# A minibinder against a bacterial HTH hxlR-type protein

The target was a bacterial HTH hxlR-type domain-containing protein.

Target sequence: MSLSNKSTSCPITALTNLLIGPWTLYILWILRSKGPTRFGALKRQLEGISSKILTERLRMLEEAEVIYRLYEPTIPPQVTYGLTERAQDLIVVLDQLETVAHKWYAKEQKIEPLTKA

Starting binder: GEEEEEYVAGDIPMGDESLDEFVEVLRKYIPDTPDRMARVRAIMDDFLKEYKKRVDPEDYEEAKEFAARLIELFPERVAEEAAAQ

A model of the two together, with the target as the first chain:
């Protein structure tokens, strides 16, 4: 029986705790796909998320150094989120998760053939 | 660069960090004159009017609470900065 997982000694536990919350993977997918994105644009793409939940998820991701928060002191202020260098490792994992999700849930039975030269 | 900004009012989270940042930028932007609070209120009124047009009613209620807290916090922050000098 492993006791290395008392609180913070297991890296996979830390990563899974970061990723378990609702919307978290989708937030990361948007930032991967579109690059740096304003708070309001994230919210509009995440249909059904409340501002409170989105803010909480973004704070958790920022504290984990997976995303950065760029504040611009305009009136009103503008806040932009983007992926950090650390997040590059996670992008590979997201790609694999997306592949599995597509196989399990998209159920696309007919894929348009690739054009050959 | 090229930038498409649809919702300036909806481009910040309504949490404590944004509240502090908004207060700070207003403190620096609006000089300490007799009409300072009137100008703060006018900016928050404009903020809420733009927000109302662009967000769900639930988010608008959150923005109203945010604006009320900002108006209350602003004089306290000014006083704290003066005391810290």
């Amino acid at each position: 029986m492993s006791l290395s997982n008392k609180s913070t000694s297991c890296p996979i536990t830390a990563l899974t705790n970061l990723l378990i919350g609702p919307w978290t993977l989708y937030i990361l997918w948007i930032l991967r796909s579109k690059g740096p994105t304003r708070f309001g644009a994230l919210k509009r793409q995440l249909e059904g998320i409340s501002s409170k939940i989105l803010t909480e998820r973004l704070r958790m991701l920022e504290e984990a150094e997976v995303i950065y928060r760029l504040y611009e002191p305009t009136i009103p202020p503008q806040v932009t989120y983007g992926l950090t260098e650390r997040a590059q490792d996670l992008i590979v994992v997201l790609d694999q998760l997306e592949t599995v999700a597509h196989k399990w849930y998209a159920k696309e039975q007919k894929i348009e053939p690739l054009t050959k030269a | 660069g090229e930038e498409e900004e649809e919702y300036v009012a909806g481009d910040i989270p309504m949490g404590d960090e944004s509240l502090d940042e908004f207060v700070e930028v207003l403190r620096k932007y609006i000089p300490d004159t007799p009409d300072r609070m009137a100008r703060v209120r006018a900016i928050m009124d404009d903020f809420l009017k733009e927000y109302k047009k662009r967000v769900d009613p639930e988010d608008y209620e959150e923005a109203k609470e945010f604006a009320a807290r900002l108006i209350e916090l602003f004089p306290e922050r000014v006083a704290e900065e003066a005391a810290a000098q």

All structures and binding effects described here were predicted by computation, not measured in a laboratory.

## Helix 2 and the preceding loop

The first mutation, p.Leu26Ile, altered a leucine in binder helix 2 that rested against target Ile75. The prediction: probably a far worse binder. No reliable complex emerged, and the starting binder remained the parent sequence. Isoleucine branches closer to the backbone, which may have disturbed the helix or its packing.

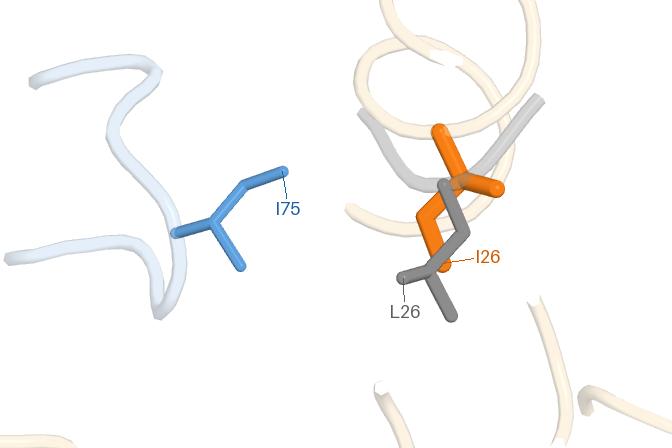
p.Leu26Ile beside target Ile75, with the old side chain gray, the new one orange and the target blue. Here and below, any dashes link polar atoms that lie close in one sampled model; some don't hold up in repeat predictions, and the text doesn't count them.

In p.Asp11Glu/p.Ile12Ala/p.Val25Ala, the loop aspartate had touched target Arg38 and shared a backbone hydrogen bond with target Val79. The isoleucine had met target Pro77, Gln78 and Val79, and the helix 2 valine target Pro73, Ile75 and Pro77. What this variant did to predicted binding was reduce it sharply, leaving no dependable pose. The alanines plausibly removed too much nonpolar surface, though no mutation was isolated.

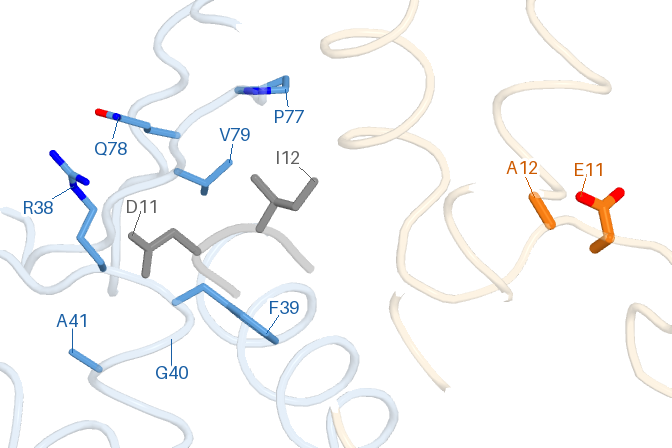
p.Asp11Glu/p.Ile12Ala on the parent's pose, with target Arg38, Phe39, Gly40, Ala41, Pro77, Gln78 and Val79.

Variant p.Tyr7Phe/p.Glu21Ile/p.Glu62Pro spanned helices 1, 2 and 4. Binder Tyr7 had leaned on target Arg44, binder Glu21 had formed a salt bridge with target Arg69 and a hydrogen bond with target Tyr71, and binder Glu62 had grazed target Ser51 and Lys52. The computed result was likely a major setback. The binder could not be placed reliably, perhaps because polar bonds were lost or proline distorted helix 4.

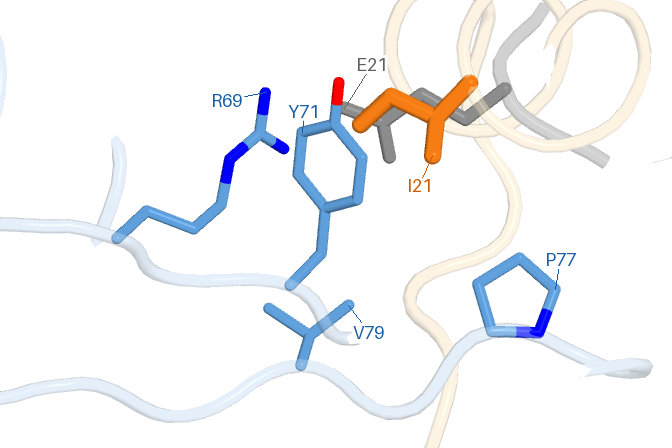
p.Glu21Ile with target Arg69, Tyr71, Pro77 and Val79.

In p.Glu5Lys/p.Pro13Asn/p.Asp59Gln, the helix 1 glutamate had brushed target Arg38, the loop proline had nestled against target Phe39, Thr55 and Val79, and the helix 4 aspartate had paired with target Lys43. The forecast: probably much weaker binding. No convincing pose was found, possibly because polar asparagine suited the proline's largely nonpolar site poorly.

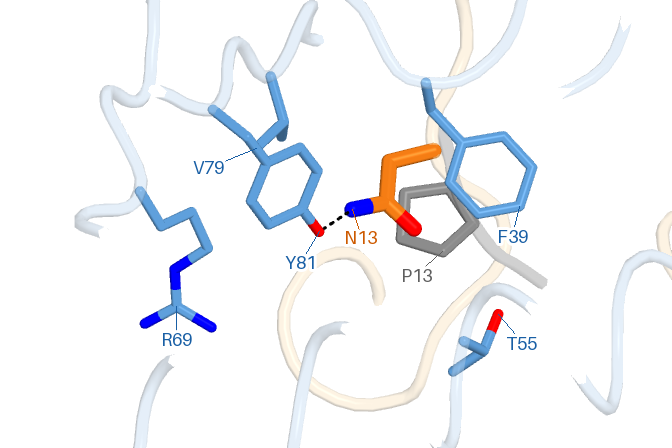
p.Pro13Asn with target Phe39, Thr55, Arg69, Val79 and Tyr81.

## Helices 1 and 4

Variant p.Glu3Asn/p.Asp59Leu/p.Glu62Ile replaced, respectively, a residue with no steady partner, the salt bridge to target Lys43 and a light contact with target Ser51 and Lys52. Its effect on modelled binding was a steep reduction, with no trustworthy complex. Hydrocarbon side chains probably matched this polar, positively charged patch badly.

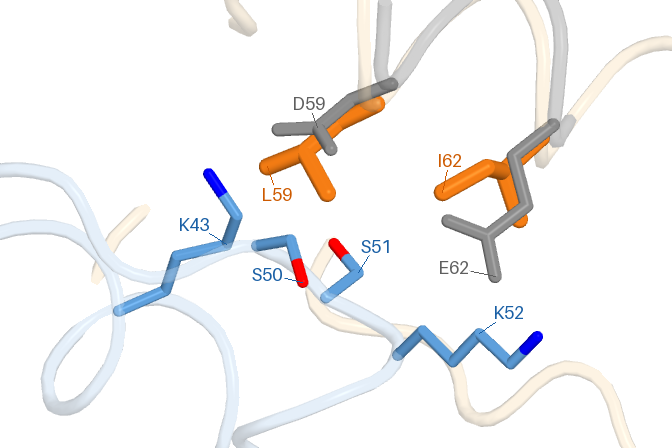
p.Asp59Leu/p.Glu62Ile on the parent's pose, with target Lys43, Ser50, Ser51 and Lys52.

In p.Glu3Gly/p.Gly10Glu/p.Glu21Leu, binder Glu3 had been free, binder Gly10 had bonded backbone to backbone with target Gly40, and binder Glu21 had held target Arg69 and Tyr71. This was predicted to be a setback. The new glutamate paired with target Arg44 and the leucine met target Tyr71 and Pro77, but binder Ser18 also lost its hydrogen bond to target Arg69. The gains apparently did not repay the lost polar bonds.

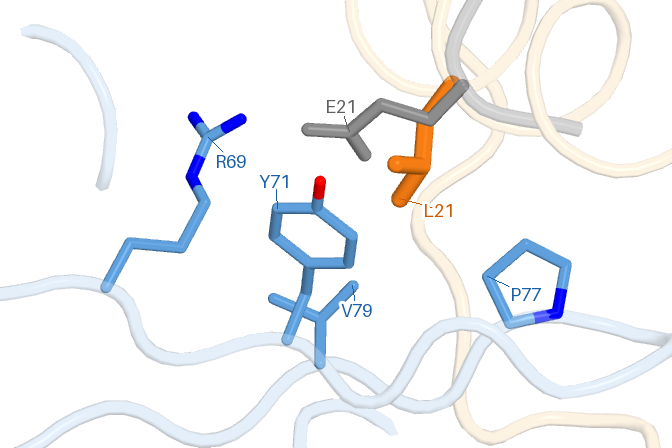
p.Glu21Leu with target Arg69, Tyr71, Pro77 and Val79.

Variant p.Tyr7Gln/p.Asp59Gln/p.Glu62Gln changed the ring on target Arg44, the partner of target Lys43 and the glutamate skimming target Ser51 and Lys52. The prediction: probably a far poorer binder. Its placement was uncertain. Removing an aromatic ring and negative charges may have left these basic target residues without suitable partners.

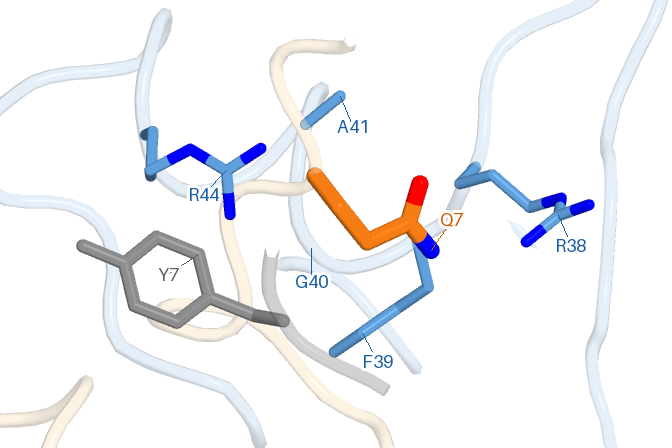
p.Tyr7Gln on the parent's pose, with target Arg38, Phe39, Gly40, Ala41 and Arg44.

Mutation p.Glu6Asp shortened a helix 1 side chain that had no lasting target contact. What it did to predicted binding was essentially nothing, and it was not retained. The aspartate grazed target Arg38, while binder Asp11 ceased to pack there, a seemingly even exchange.

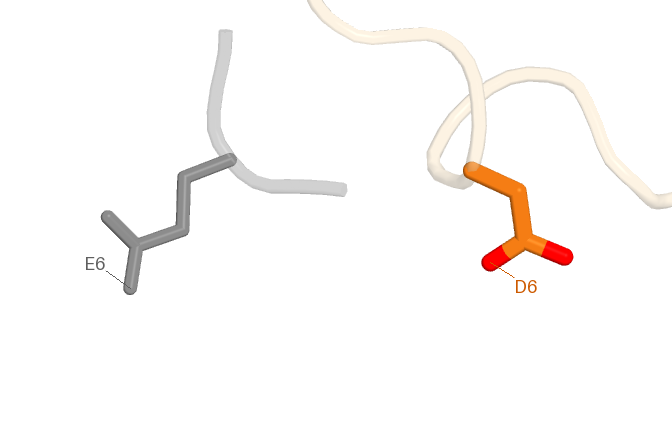
p.Glu6Asp, with the parent laid onto the new pose and no target residue near enough to draw.

## The Pro13 loop and its flanking helices

In p.Glu3Gln/p.Pro13Gly/p.Glu17Asp, binder Glu3 had been unengaged and the proline had covered target Phe39, Thr55 and Val79. Binder Glu17, in helix 2, had paired with target Arg69 while lying near the like charge of target Glu62. Modelling indicated a severe setback, with no settled pose. Glycine may have loosened the loop and vacated its site, and aspartate may have fallen short of the arginine.

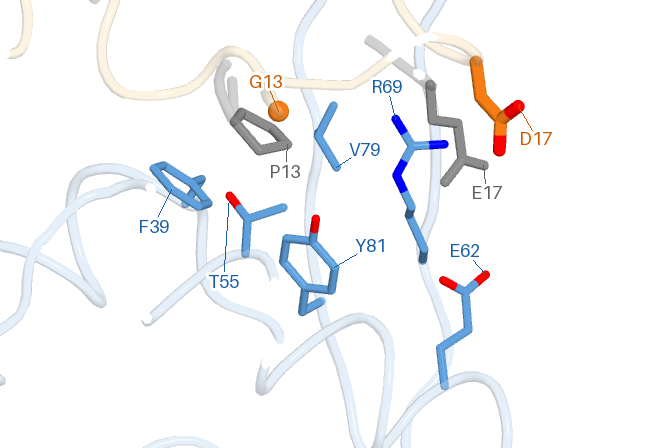
p.Pro13Gly/p.Glu17Asp with target Phe39, Thr55, Glu62, Arg69, Val79 and Tyr81.

Variant p.Glu3Asp/p.Glu5Ser/p.Tyr29Thr altered the free glutamate, a faint contact with target Arg38 and a helix 2 tyrosine lying on target Ile75. The computed verdict: probably a neutral change, leaving the parent sequence in place. The serine had no steady partner, but threonine still reached target Ile75, suggesting that this contact needed no aromatic ring.

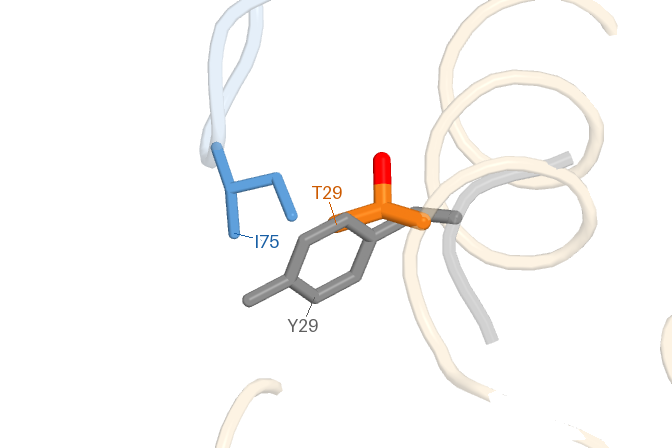
p.Tyr29Thr beside target Ile75.

Mutation p.Pro13Leu changed only the proline seated against target Phe39, Thr55 and Val79. Relative to the parent sequence, it greatly reduced predicted binding, and no credible complex remained. Since leucine is also nonpolar, the loop probably depended on proline's compact ring or its restraint of the backbone.

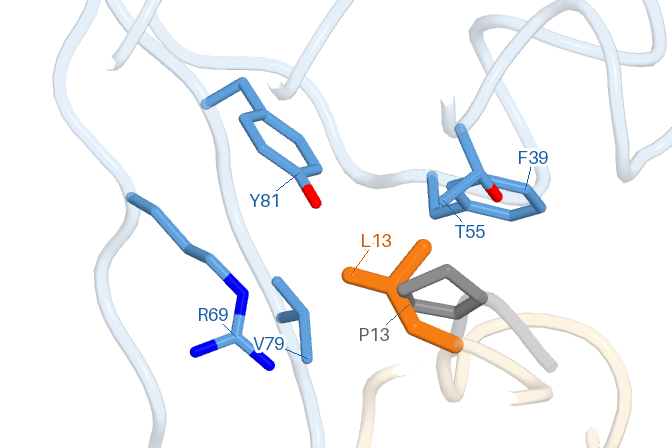
p.Pro13Leu with target Phe39, Thr55, Arg69, Val79 and Tyr81.

Mutation p.Ile12Met replaced the adjacent loop residue, which had touched target Pro77, Gln78 and Val79. By prediction it was likely an improvement, and it became the parent sequence. Methionine kept only the contact with target Pro77, so the contacts did not explain the gain. An unbranched, flexible chain may have let the loop settle more comfortably.

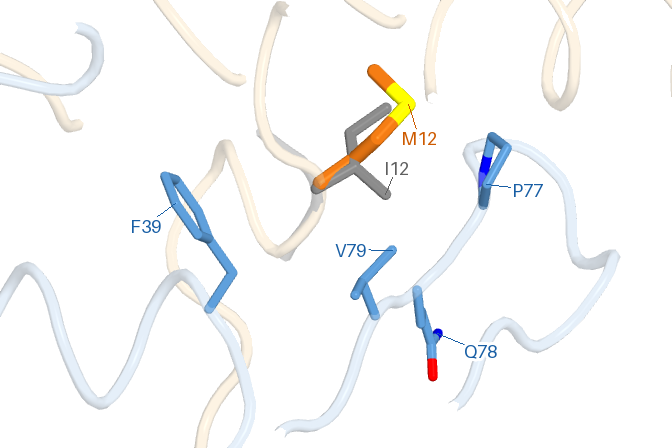
p.Ile12Met with target Phe39, Pro77, Gln78 and Val79.

In p.Gly10Ser/p.Gly15Asp/p.Glu50Arg, binder Gly10 had bonded to the backbone of target Gly40, binder Gly15 had just reached target Thr55, and the helix 3 glutamate had made no steady contact. The prediction: probably a better binder, and all three mutations were carried forward. Serine preserved the backbone bond, aspartate packed against target Thr55, and arginine stayed unengaged. Replacing glycines may have steadied the loop region, although the individual effects were not separated.

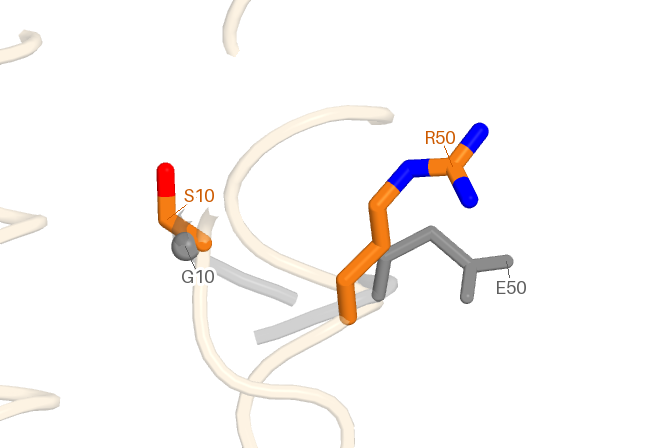
p.Gly10Ser/p.Glu50Arg, with no target residue near enough to draw.

Variant p.Met14Leu/p.Phe47Trp/p.Val55Ser changed a loop methionine brushing target Ser51 and Thr55, a helix 3 phenylalanine on target Pro76 and a loop valine without a target partner. What it did to modelled binding was improve it, making it the new parent sequence. Leucine grazed target Thr55, tryptophan lay on target Pro76, and serine remained free. Elsewhere, binder Val8 gained contact with target Gln78, and binder Asp15 formed a salt bridge with target Arg59. The broader ring or these indirect gains could have contributed, but no single mutation could be credited.

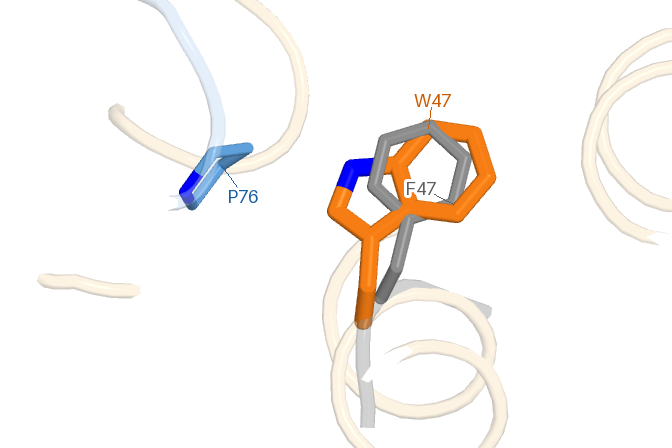
p.Phe47Trp beside target Pro76.

## Helix 4, the loop and the helix 2 face

Mutation p.Asp59Phe replaced the aspartate that paired with target Lys43 and, in this parent sequence, also touched target Ser51 and hydrogen-bonded to its backbone. It was likely a setback for predicted binding. Phenylalanine still touched target Ser51 but could form neither polar bond, which probably explained the decline. Binder Val8 also lost contact with target Pro76 and Gln78.

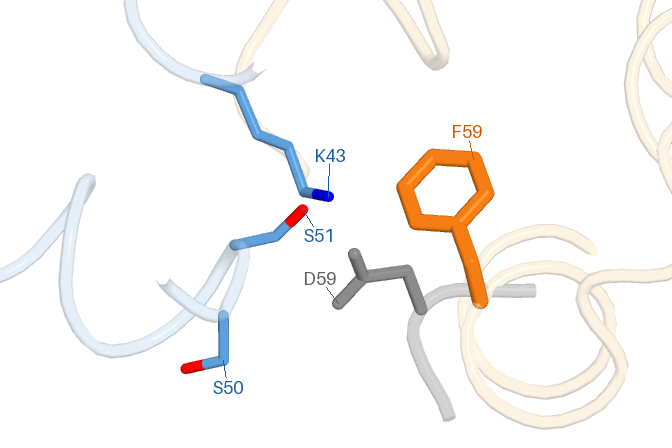
p.Asp59Phe with target Lys43, Ser50 and Ser51.

In p.Pro13Trp/p.Glu17Tyr/p.Ser18Trp, aromatic residues replaced the proline on target Phe39, Thr55 and Val79 and two polar partners of target Arg69. The forecast: probably a far worse binder. No reliable arrangement was found. The large rings may have crowded the interface while depriving the arginine of a countercharge.

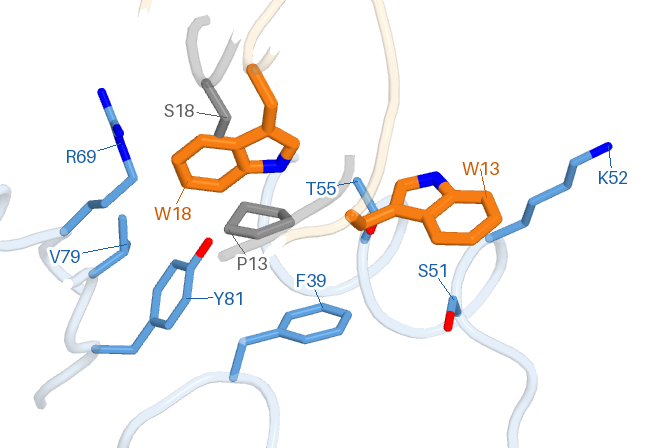
p.Pro13Trp/p.Ser18Trp with target Phe39, Ser51, Lys52, Thr55, Arg69, Val79 and Tyr81.

Mutation p.Glu3Gln neutralized a residue near the binder's amino terminus that had no stable target contact. It did essentially nothing to expected binding and was not kept. Glutamine was equally unengaged, suggesting that this charge mattered little.

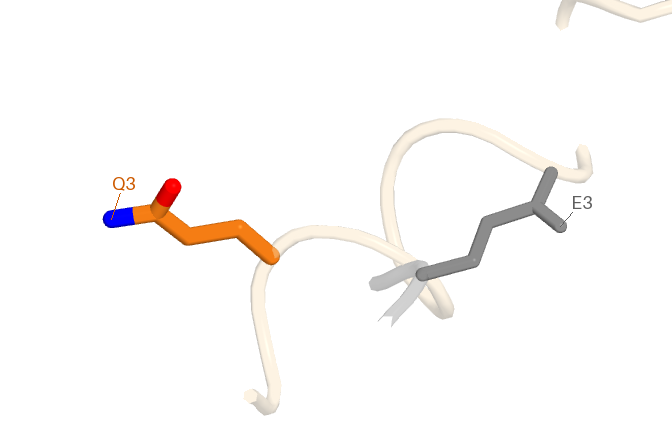
p.Glu3Gln, with the parent laid onto the new pose and no target residue near enough to draw.

In p.Met12Phe/p.Glu21Ser/p.Leu26Arg, the methionine had met target Pro77, the glutamate target Arg69 and Tyr71, and the leucine target Ile75. This was computed to be a large setback, with no well-defined complex. A rigid ring in the loop, a lost salt bridge and a charge in a nonpolar contact were all plausible causes.

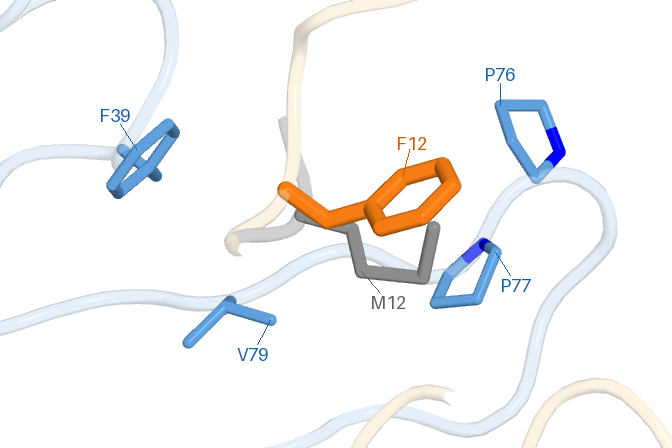
p.Met12Phe with target Phe39, Pro76, Pro77 and Val79.

Mutation p.Tyr29Arg exchanged the tyrosine resting on target Ile75. The prediction: probably a neutral change, so the parent sequence stood. Arginine maintained that contact and added a hydrogen bond to the backbone of target Pro73. As with threonine, the position appeared tolerant, and the extra bond brought no evident benefit.

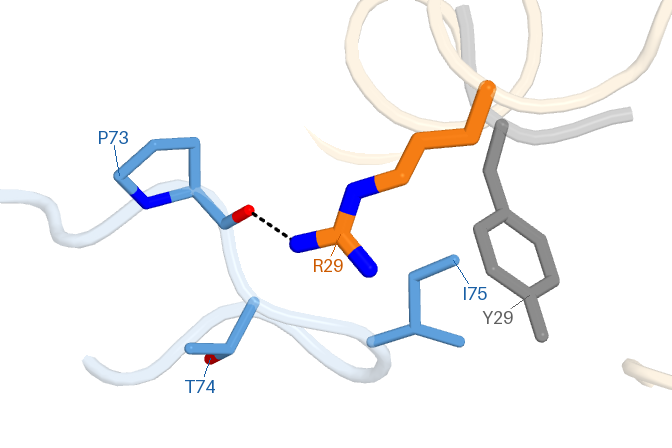
p.Tyr29Arg with target Pro73, Thr74 and Ile75.

## The whole interface

The best design combined p.Gly10Ser/p.Ile12Met/p.Met14Leu/p.Gly15Asp/p.Phe47Trp/p.Glu50Arg/p.Val55Ser. It was predicted to bind far better than the starting binder, through a confidently modelled interface.

Final binder: GEEEEEYVASDMPLDDESLDEFVEVLRKYIPDTPDRMARVRAIMDDWLKRYKKRSDPEDYEEAKEFAARLIELFPERVAEEAAAQ

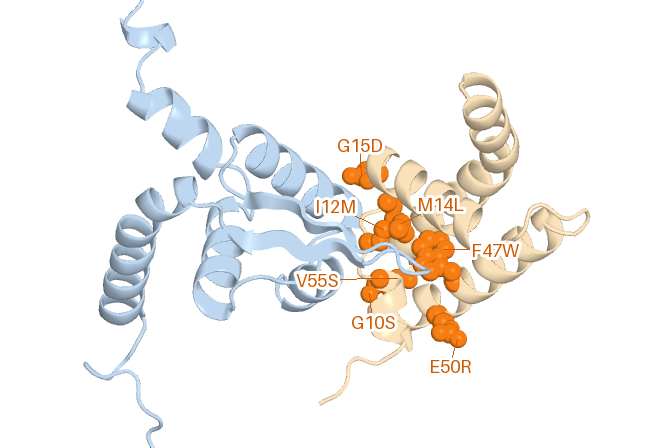
The final complex, with the target pale blue, the binder pale orange and side chains that differ from the start as orange spheres.

The predictions favored a binder loop with proline at position 13, fitted against target Phe39, Thr55 and Val79, and backbone hydrogen bonds from positions 10 and 11 to target Gly40 and Val79. Methionine was preferred to isoleucine at position 12, the only gain traced to a single mutation. Binder Ser10, Asp15 and Trp47 were favored as members of groups.

Around target Ile75, Pro76 and Pro77, the favored design offered nonpolar surface from binder Val8, Phe22, Val25, Leu26 and Trp47. It met the target's basic residues with acidic or polar partners: binder Glu17, Ser18 and Glu21 for target Arg69, binder Asp11 for target Arg38, binder Asp15 for target Arg59, and binder Asp59 for target Lys43.

Binder positions 3, 6 and 29 accepted some variation. The predictions argued against replacing binder Pro13, exchanging Leu26 even for its isomer, or putting a hydrophobic residue in place of Asp59. On evidence from combined mutations only, they also disfavored stripping target Arg69 of its polar partners.